Designing a nanobody against ribosomal protein uS19

The site on small ribosomal subunit protein uS19 posed a problem of mixed chemistry. Valine, proline, methionine and isoleucine lay among glutamates and exposed backbone, across helices and loops. A binder had to cover the nonpolar groups without stripping water from polar ones and leaving them unpartnered. All structures and outcomes described here were computed by a structure prediction model, and none was tested experimentally.

Target sequence: MPRSIKKGPFVDNHLIKKVEKAVAGNDKRPIKTWSRRSMIVPEMVGLTIAVHNGRLHVPVYVTENMVGYKLGEFAATRTFRGHSGDRKAKGAEESKASE

Starting nanobody: QVQLQESGGGLVQAGGSLRLSCAASGNIFNIVLTGWYRQAPGKERELVAGILSSGSTNYADSVKGRFTISRDNAKNTVYLQMNSLKPEDTAVYYCAVLQRSPTRPSEYYIYWGQGTQVTVSS

Predicted structure:
């Protein structure tokens, strides 16, 4: 049954409200969240979202090329396997995009 | 409403190529991202490639250098050129469109195609 189904992307309501407040108030302070499943939407670009990875909140500076991915993809969960060996987890922000 | 029509899937030998197409119709204004997601059996759906309204592109690491996303604005069509295909690329590929609401600018809609099967045999 072919059709395009209209749905809002999943963004946790608590998170989107914090994002809206930060944008309206031009507040650049990091936003803490546990919502690893939330899709990155354009309002988040330019903000820092600290995403919990099961141990700590990992700061993620959101860039345009992250739109469409889930926040959790930029906050690795399993191991602290070397920021030096996998620096793209937060500093590169290009691990899921090409330039 | 946005309607998405995918085409171009099929069976191909490893090392081969396929080109997927996604034609969008209906209310196609305010599109912020058009992308291709894929879902293999037993796995979660993952973004493979996306193109933003700015023209910027993004790719999953597993396909970078092999897949190319492009857009024909005159036809409202996005293509995924898949080269050097591997058996692990076997999945259902879904076109998706993220649209900002024209009447409520803080709201978004996402539309999904039906999906097209890509099977890469060794």
């Amino acid at each position: 049954m072919p059709r395009s189904i209209k749905k809002g992307p999943f963004v946790d309501n608590h998170l989107i409200k914090k994002v809206e407040k930060a944008v309206a108030g031009n507040d650049k302070r990091p936003i803490k969240t546990w919502s690893r499943r939330s899709m990155i939407v354009p309002e988040m670009v330019g903000l820092t979202i600290a995403v919990h990875n099961g141990r700590l909140h990992v700061p993620v500076y959101v860039t345009e090329n992250m739109v469409g991915y889930k926040l959790g993809e930029f906050a690795a969960t399993r191991t602290f396997r070397g920021h030096s060996g996998d620096r793209k987890a937060k500093g590169a922000e290009e691990s899921k995009a090409s330039e | 409403q946005v309607q998405l029509q995918e085409s171009g899937g099929g069976l191909v030998q490893a090392g081969g190529s396929l080109r997927l197409s996604c034609a969008a119709s209906g209310n196609i204004f305010n599109i912020v991202l058009t992308g291709w997601y894929r879902q293999a059996p037993g796995k979660e759906r993952e973004l493979v490639a996306g193109i933003l309204s700015s023209g910027s592109t993004n790719y999953a690491d597993s396909v970078k250098g092999r897949f190319t996303i492009s857009r024909d604005n005159a036809k409202n069509t996005v293509y995924l050129q898949m080269n050097s295909l591997k058996p692990e690329d076997t999945a259902v590929y879904y076109c998706a469109v993220l649209q900002r609401s024209p009447t409520r600018p803080s709201e978004y809609y996402i539309y999904w195609g039906q999906g097209t099967q890509v099977t890469v045999s060794s």

Residues are numbered sequentially along each chain, without an antibody numbering scheme. In the starting model, the binder's CDR2 lay against target E64, N65 and V67, while its framework residues Y37 and L47 met target G68 and Y69. CDR3 reached target V41, P42 and E43 and ran along the target's N-terminal segment. Every substitution was made in the binder, and each variant was compared with the template, meaning the best design up to that point.

1. L52F+N58R gave a large predicted loss. In CDR2, L52 had rested against target E64 and V67, and N58 had hydrogen-bonded to the backbone of target N65. The variant could not be placed reliably on the target. Both new side chains were bigger and may have crowded this edge, but their effects could not be separated.

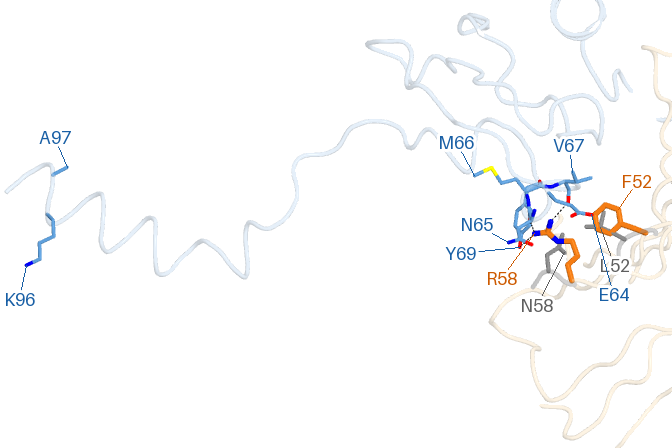
L52F+N58R near target E64, N65 and V67, with old side chains in gray, new ones in orange and target residues in blue. Only one of the repeated predictions is pictured each time, with dashes for its possible hydrogen bonds; the text goes by what most predictions agree on, which may be fewer bonds.

2. For L98F, the prediction was a loss. This CDR3 leucine had touched target P9, and with phenylalanine the model found no dependable binding arrangement. Both residues are hydrophobic, so the ring's size or rigid shape was the likelier difficulty.

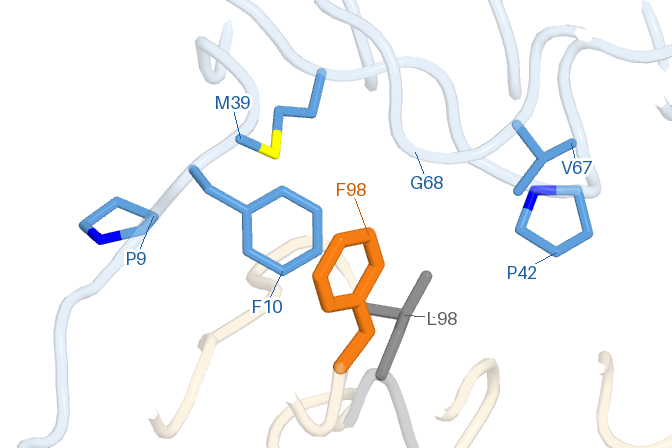
L98F near target P9, F10, M39 and P42.

3. Y59Q produced a predicted gain and became the template. The CDR2 tyrosine had only grazed target Y69, whereas the glutamine variant made a backbone hydrogen bond with that residue. Slightly closer seating may have helped, enough to outweigh a new and presumably repulsive approach of binder E46 to target E73.

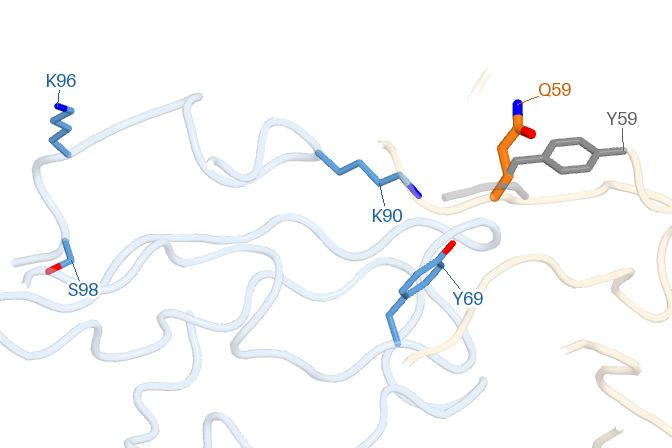
Y59Q beside target Y69.

4. A large predicted loss followed L33T+S106D. L33 in CDR1 had skimmed target V67 and G68, and S106 in CDR3 had lain at the edge of target E20 and E43. No trustworthy complex emerged. Aspartate between glutamates could have been repelled, and threonine offered less nonpolar surface than leucine, so either might have been responsible.

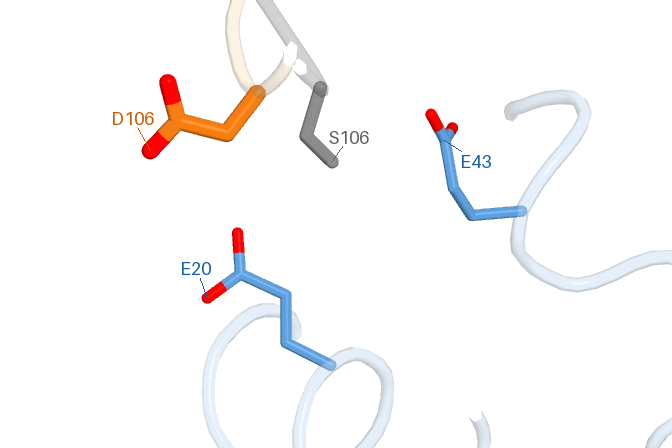
S106D near target E20 and E43, with the variant laid onto the earlier design's pose.

5. E107Y left the prediction essentially unchanged and was not kept. Neither glutamate nor tyrosine at this CDR3 position held a steady contact with the target. Neighboring binder S106 moved against target E20, without evident benefit.

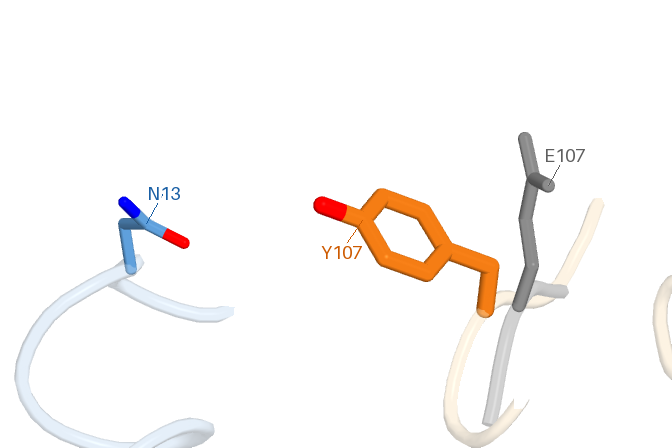
E107Y near target N13.

6. Y108F resulted in a predicted loss. The CDR3 tyrosine had covered target P9, V41, P42 and E43 and hydrogen-bonded to E43. With phenylalanine the pose shifted: the ring lay against target F10, V11, I16 and V41, and binder I110 left target P9. In this template, the hydroxyl may have helped hold the ring in place.

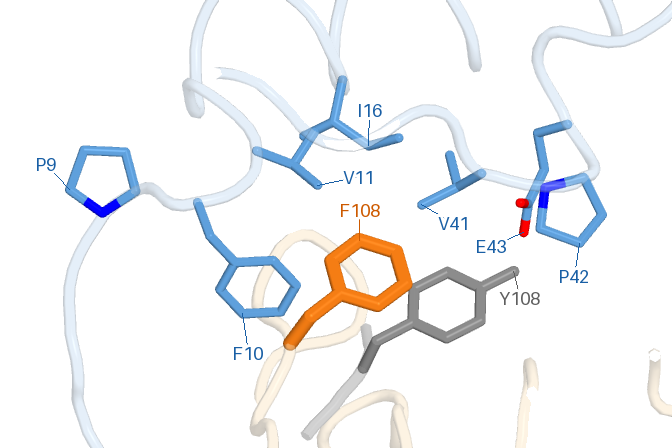
Y108F among target P9, F10, V11, I16, V41, P42 and E43.

7. L52T was scored as a predicted loss. Threonine added a hydrogen bond to target E64 but gave up leucine's contact with target V67. Binder L33 closed onto V67, and binder S56 onto E64, without making up the difference. An exposed hydrogen bond competes with water and was probably a poor exchange for leucine's nonpolar reach.

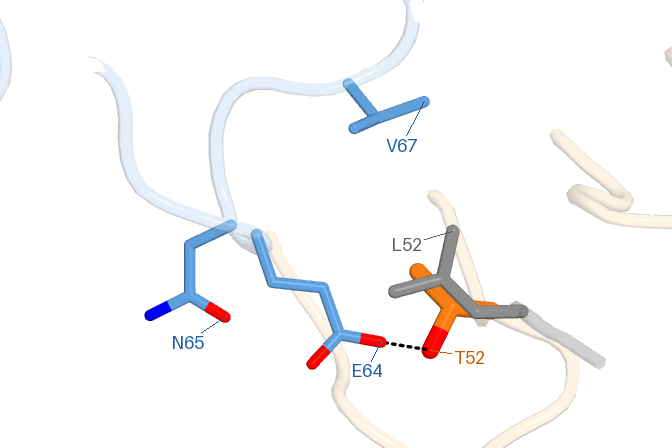
L52T beside target E64, N65 and V67.

8. V32D+L33W brought a predicted gain, and both CDR1 substitutions entered the template. D32 stayed against target P42, as valine had, while W33 settled onto target V67 and G68, which leucine had scarcely reached. Glycine leaves backbone exposed, a suitable surface for a flat ring. Elsewhere, binder L52 reached target P42, L98 reached target V41, and S56 hydrogen-bonded to target E64. Binder E44 lost its salt bridge to target K70, N58 left target Y69, and the close approach of binder E46 to target E73 disappeared. Tryptophan was a plausible source of the gain, but neither substitution was tested alone.

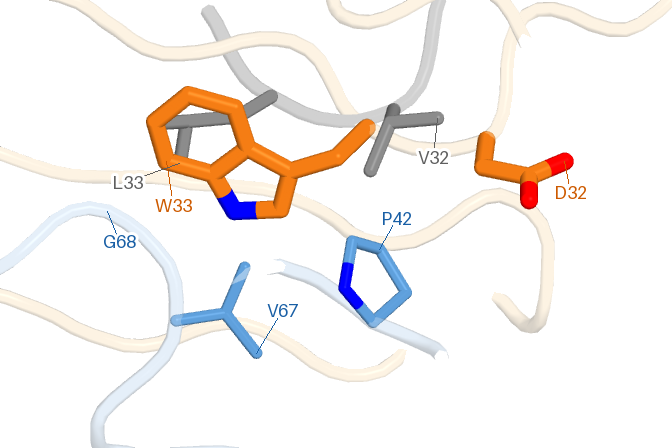
V32D+L33W against target P42, V67 and G68.

9. E107Y, made in this new template, yielded a predicted gain and was carried forward. Where glutamate had found no lasting partner, tyrosine now lay against target I16 and E20, and binder R104 formed a salt bridge with E20. The ring covered nonpolar helix surface and removed a negative charge near an acidic patch. The contrast with variant 5 suggested that the CDR1 changes had repositioned the binder enough to bring this helix within reach.

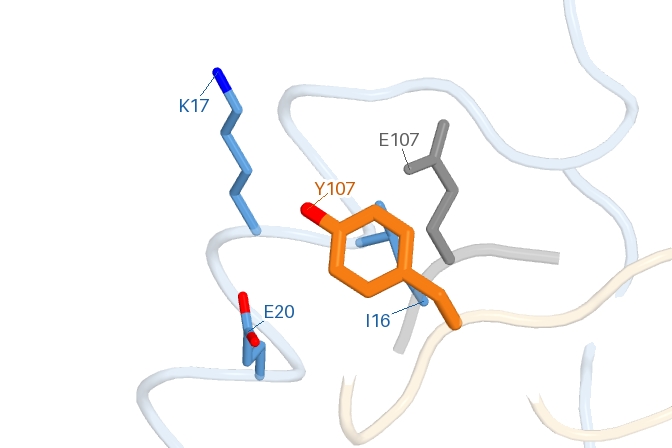
E107Y beside target I16, K17 and E20.

10. Y107K led to a predicted loss. Lysine left target I16 and E20 for target N13. The salt bridge from binder R104 disappeared, as did the packing of binder S106 and Y108 against target E43. A positive charge near glutamates might have seemed attractive, but a flexible chain apparently could not support the loop as the ring had.

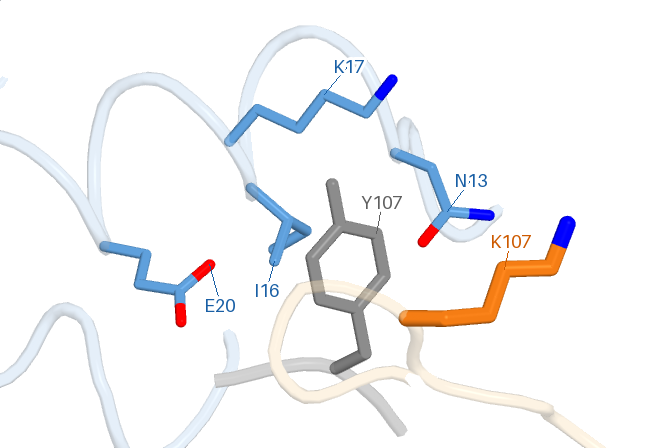
Y107K near target N13, I16, K17 and E20.

11. With P105E+Y108Q, the predicted loss was large. Binder P105 had made no steady contact, and its replacement only brushed target E20 and E43. Q108 turned to target F10, abandoning tyrosine's contacts with target V41, P42 and E43, and binder Y107 came off its helix. Lost ring surface, a more flexible loop and charge repulsion could all have contributed.

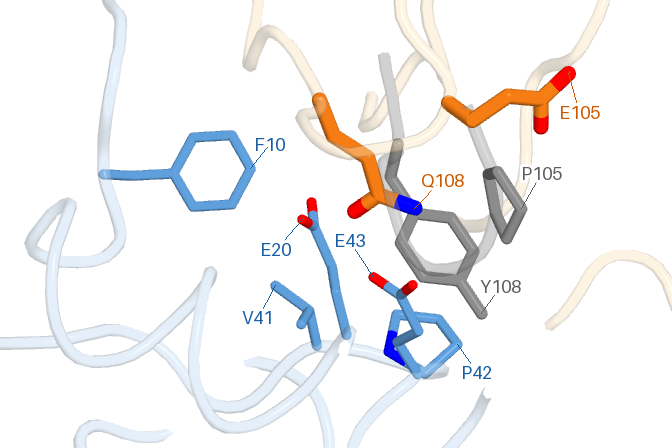
P105E+Y108Q near target F10, E20, V41, P42 and E43.

12. This time, Y108F made no appreciable predicted difference, and the template kept its tyrosine. Phenylalanine preserved the contacts with target V41, P42 and E43, losing only the hydrogen bond to the E43 backbone. Unlike in variant 6, the ring stayed put, perhaps because W33 and Y107 now steadied the binder and made the hydroxyl dispensable.

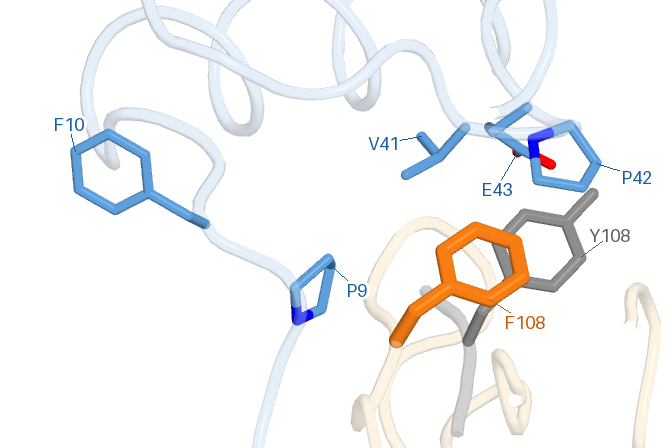
Y108F against target V41, P42 and E43.

13. Y107D registered a predicted loss. Aspartate held no steady contact in place of tyrosine's with target I16 and E20, and binder S106 slipped away from target E43. Short and negative, it was poorly suited to covering an isoleucine beside a glutamate. Since lysine had also lost ground, ring surface seemed more useful here than either charge.

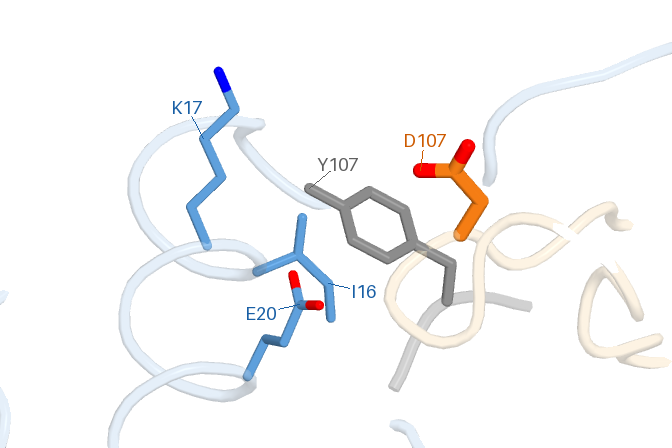
Y107D near target I16, K17 and E20.

14. S54N+L98S incurred a large predicted loss. S54 in CDR2 had been in only marginal contact with target E64, whereas L98 had nestled against target M39 and V41. The model could not settle on a complex for the variant. Serine probably left that hydrophobic patch uncovered, although a contribution from N54 could not be excluded.

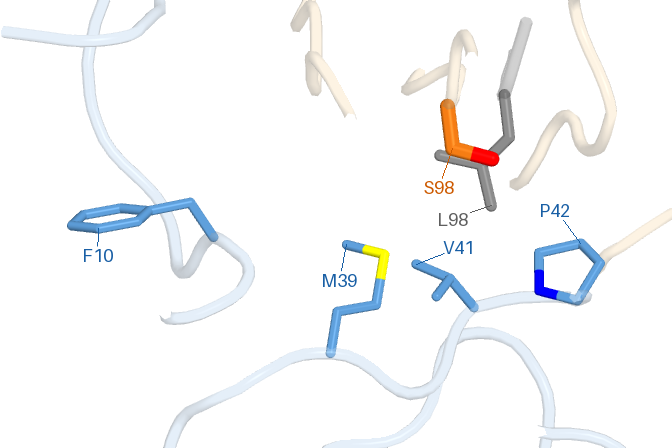
L98S near target F10, M39, V41 and P42.

15. Y108L caused a large predicted loss. Leucine touched target P9 and V41 but no longer P42 or E43. Binder R104, S106 and Y107 lost contacts too, and new ones with target S4 and K6 did not compensate. Set beside variant 12, this suggested that position 108 needed an aromatic ring's breadth as well as hydrophobicity.

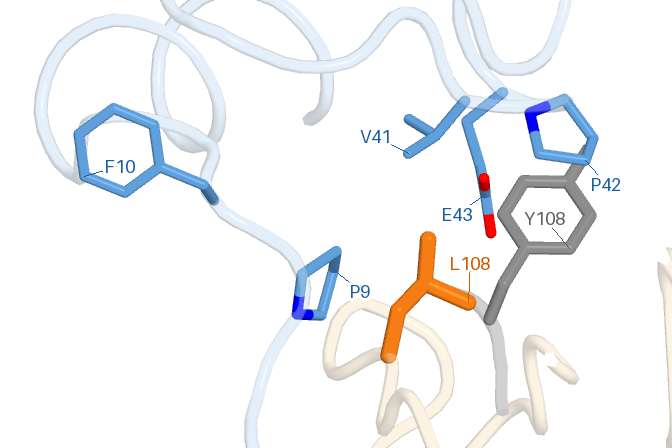
Y108L among target P9, F10, V41, P42 and E43.

16. N58R on its own also showed a large predicted loss. Asparagine had hydrogen-bonded to the backbone of target N65 and V67, and arginine retained only the N65 interactions. Binder Y107 lost target E20, while contacts appeared with target S4 and K6. The short amide apparently fitted this backbone in a way the longer arginine could not, which may partly explain variant 1.

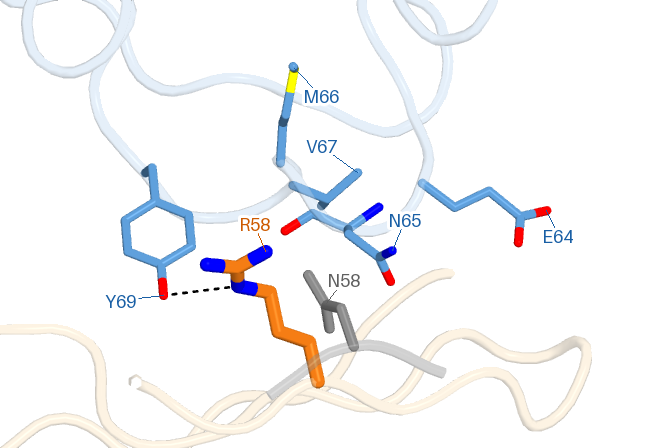
N58R beside target N65, M66 and V67.

17. S106T came out as a predicted loss. Threonine still touched target E20 and E43 but lacked serine's hydrogen bond to E43, and binder Y108 lost its bond to the E43 backbone. The extra methyl group may have turned the hydroxyl away. Because the Y108 bond had been dispensable in variant 12, the serine's own bond was the likelier cause.

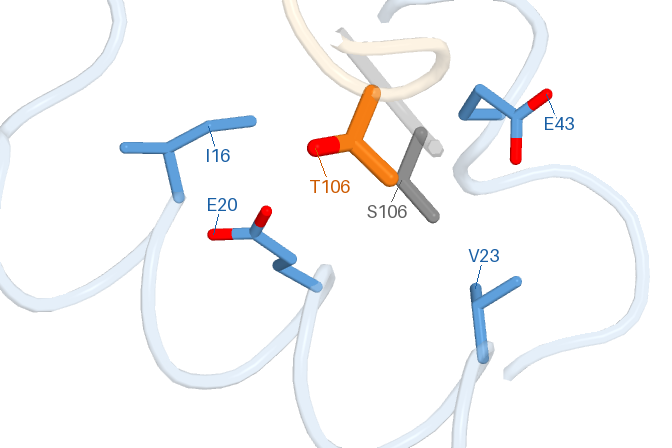
S106T between target E20 and E43.

18. The outcome of L52Q+Q59F was a large predicted loss. Q52 kept leucine's contact with target P42 but not with target E64. Q59 by now only grazed target Y69, and F59 made no steady contact. Farther away, binder S106 lost its packing against target E43 and Y107 left target E20. Polar residues at 52 and aromatic ones at 59 had both fared worse before, so either could have contributed.

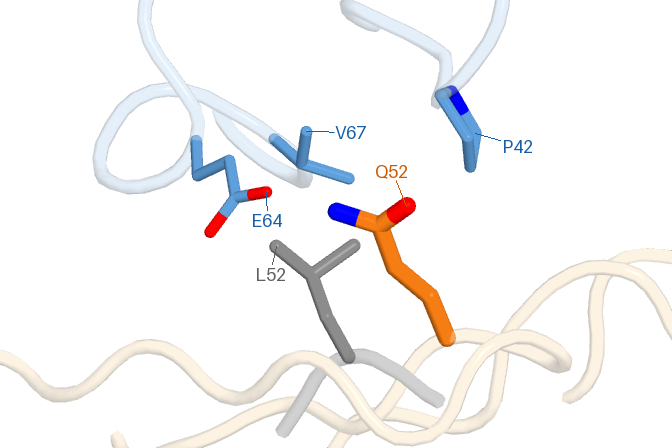
L52Q near target P42, E64 and V67.

19. R100V+Y107K returned a large predicted loss, with no credible placement of the binder. Y107K removed the ring from target I16 and E20 and had already been costly alone. R100 in CDR3 had no steady target contact in this template, so the contacts did not explain why the pair fared worse still.

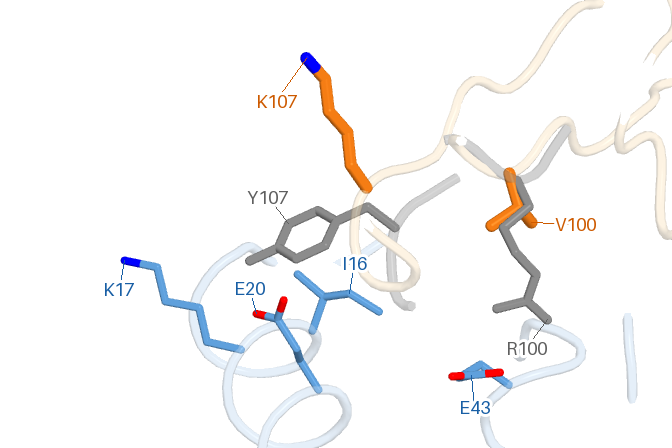
R100V+Y107K near target I16, K17, E20 and E43, with the variant laid onto the earlier design's pose.

The best design was variant 9, which carried V32D+L33W+Y59Q+E107Y. It represented a large predicted gain over the starting nanobody, and its interface was modelled with confidence.

Final nanobody: QVQLQESGGGLVQAGGSLRLSCAASGNIFNIDWTGWYRQAPGKERELVAGILSSGSTNQADSVKGRFTISRDNAKNTVYLQMNSLKPEDTAVYYCAVLQRSPTRPSYYYIYWGQGTQVTVSS

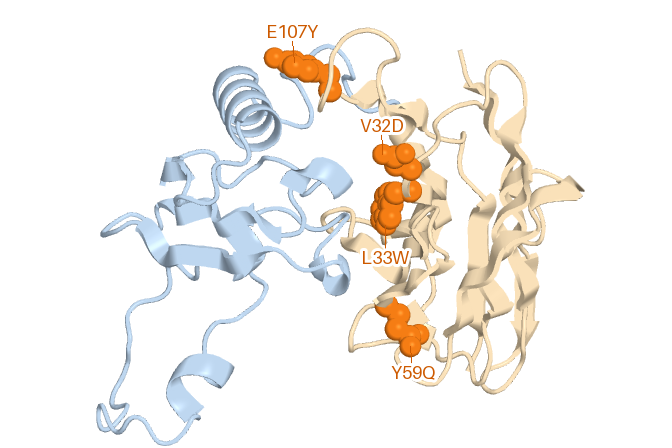
The final complex, with the target in pale blue, the binder in pale orange and the side chains that differ from the start as orange spheres.

The predictions favored broad, well-fitted cover for this target's nonpolar patches. That meant an aromatic ring at binder position 108 over target V41, P42 and E43, tyrosine at 107 over target I16 and E20, and leucines at 98, against target M39 and V41, and at 52, against target P42 and E64. Tryptophan at 33 covered target V67 and G68 beside the binder's Y37 and L47, though it was supported only together with D32.

At the polar edges, the predictions favored compact hydrogen-bonding residues: N58 for the backbone of target N65 and V67, and S106 for target E43. Binder S56 and R104 paired with target E64 and E20 but were never varied, and glutamine was preferred to tyrosine at 59. The changes to avoid were charge at 107, a nonaromatic residue at 108, a polar residue at 52, and extra bulk at 58, 98 or 106. Some of these preferences depended on the template, so a substitution that did little in one pose could be worth testing again in another.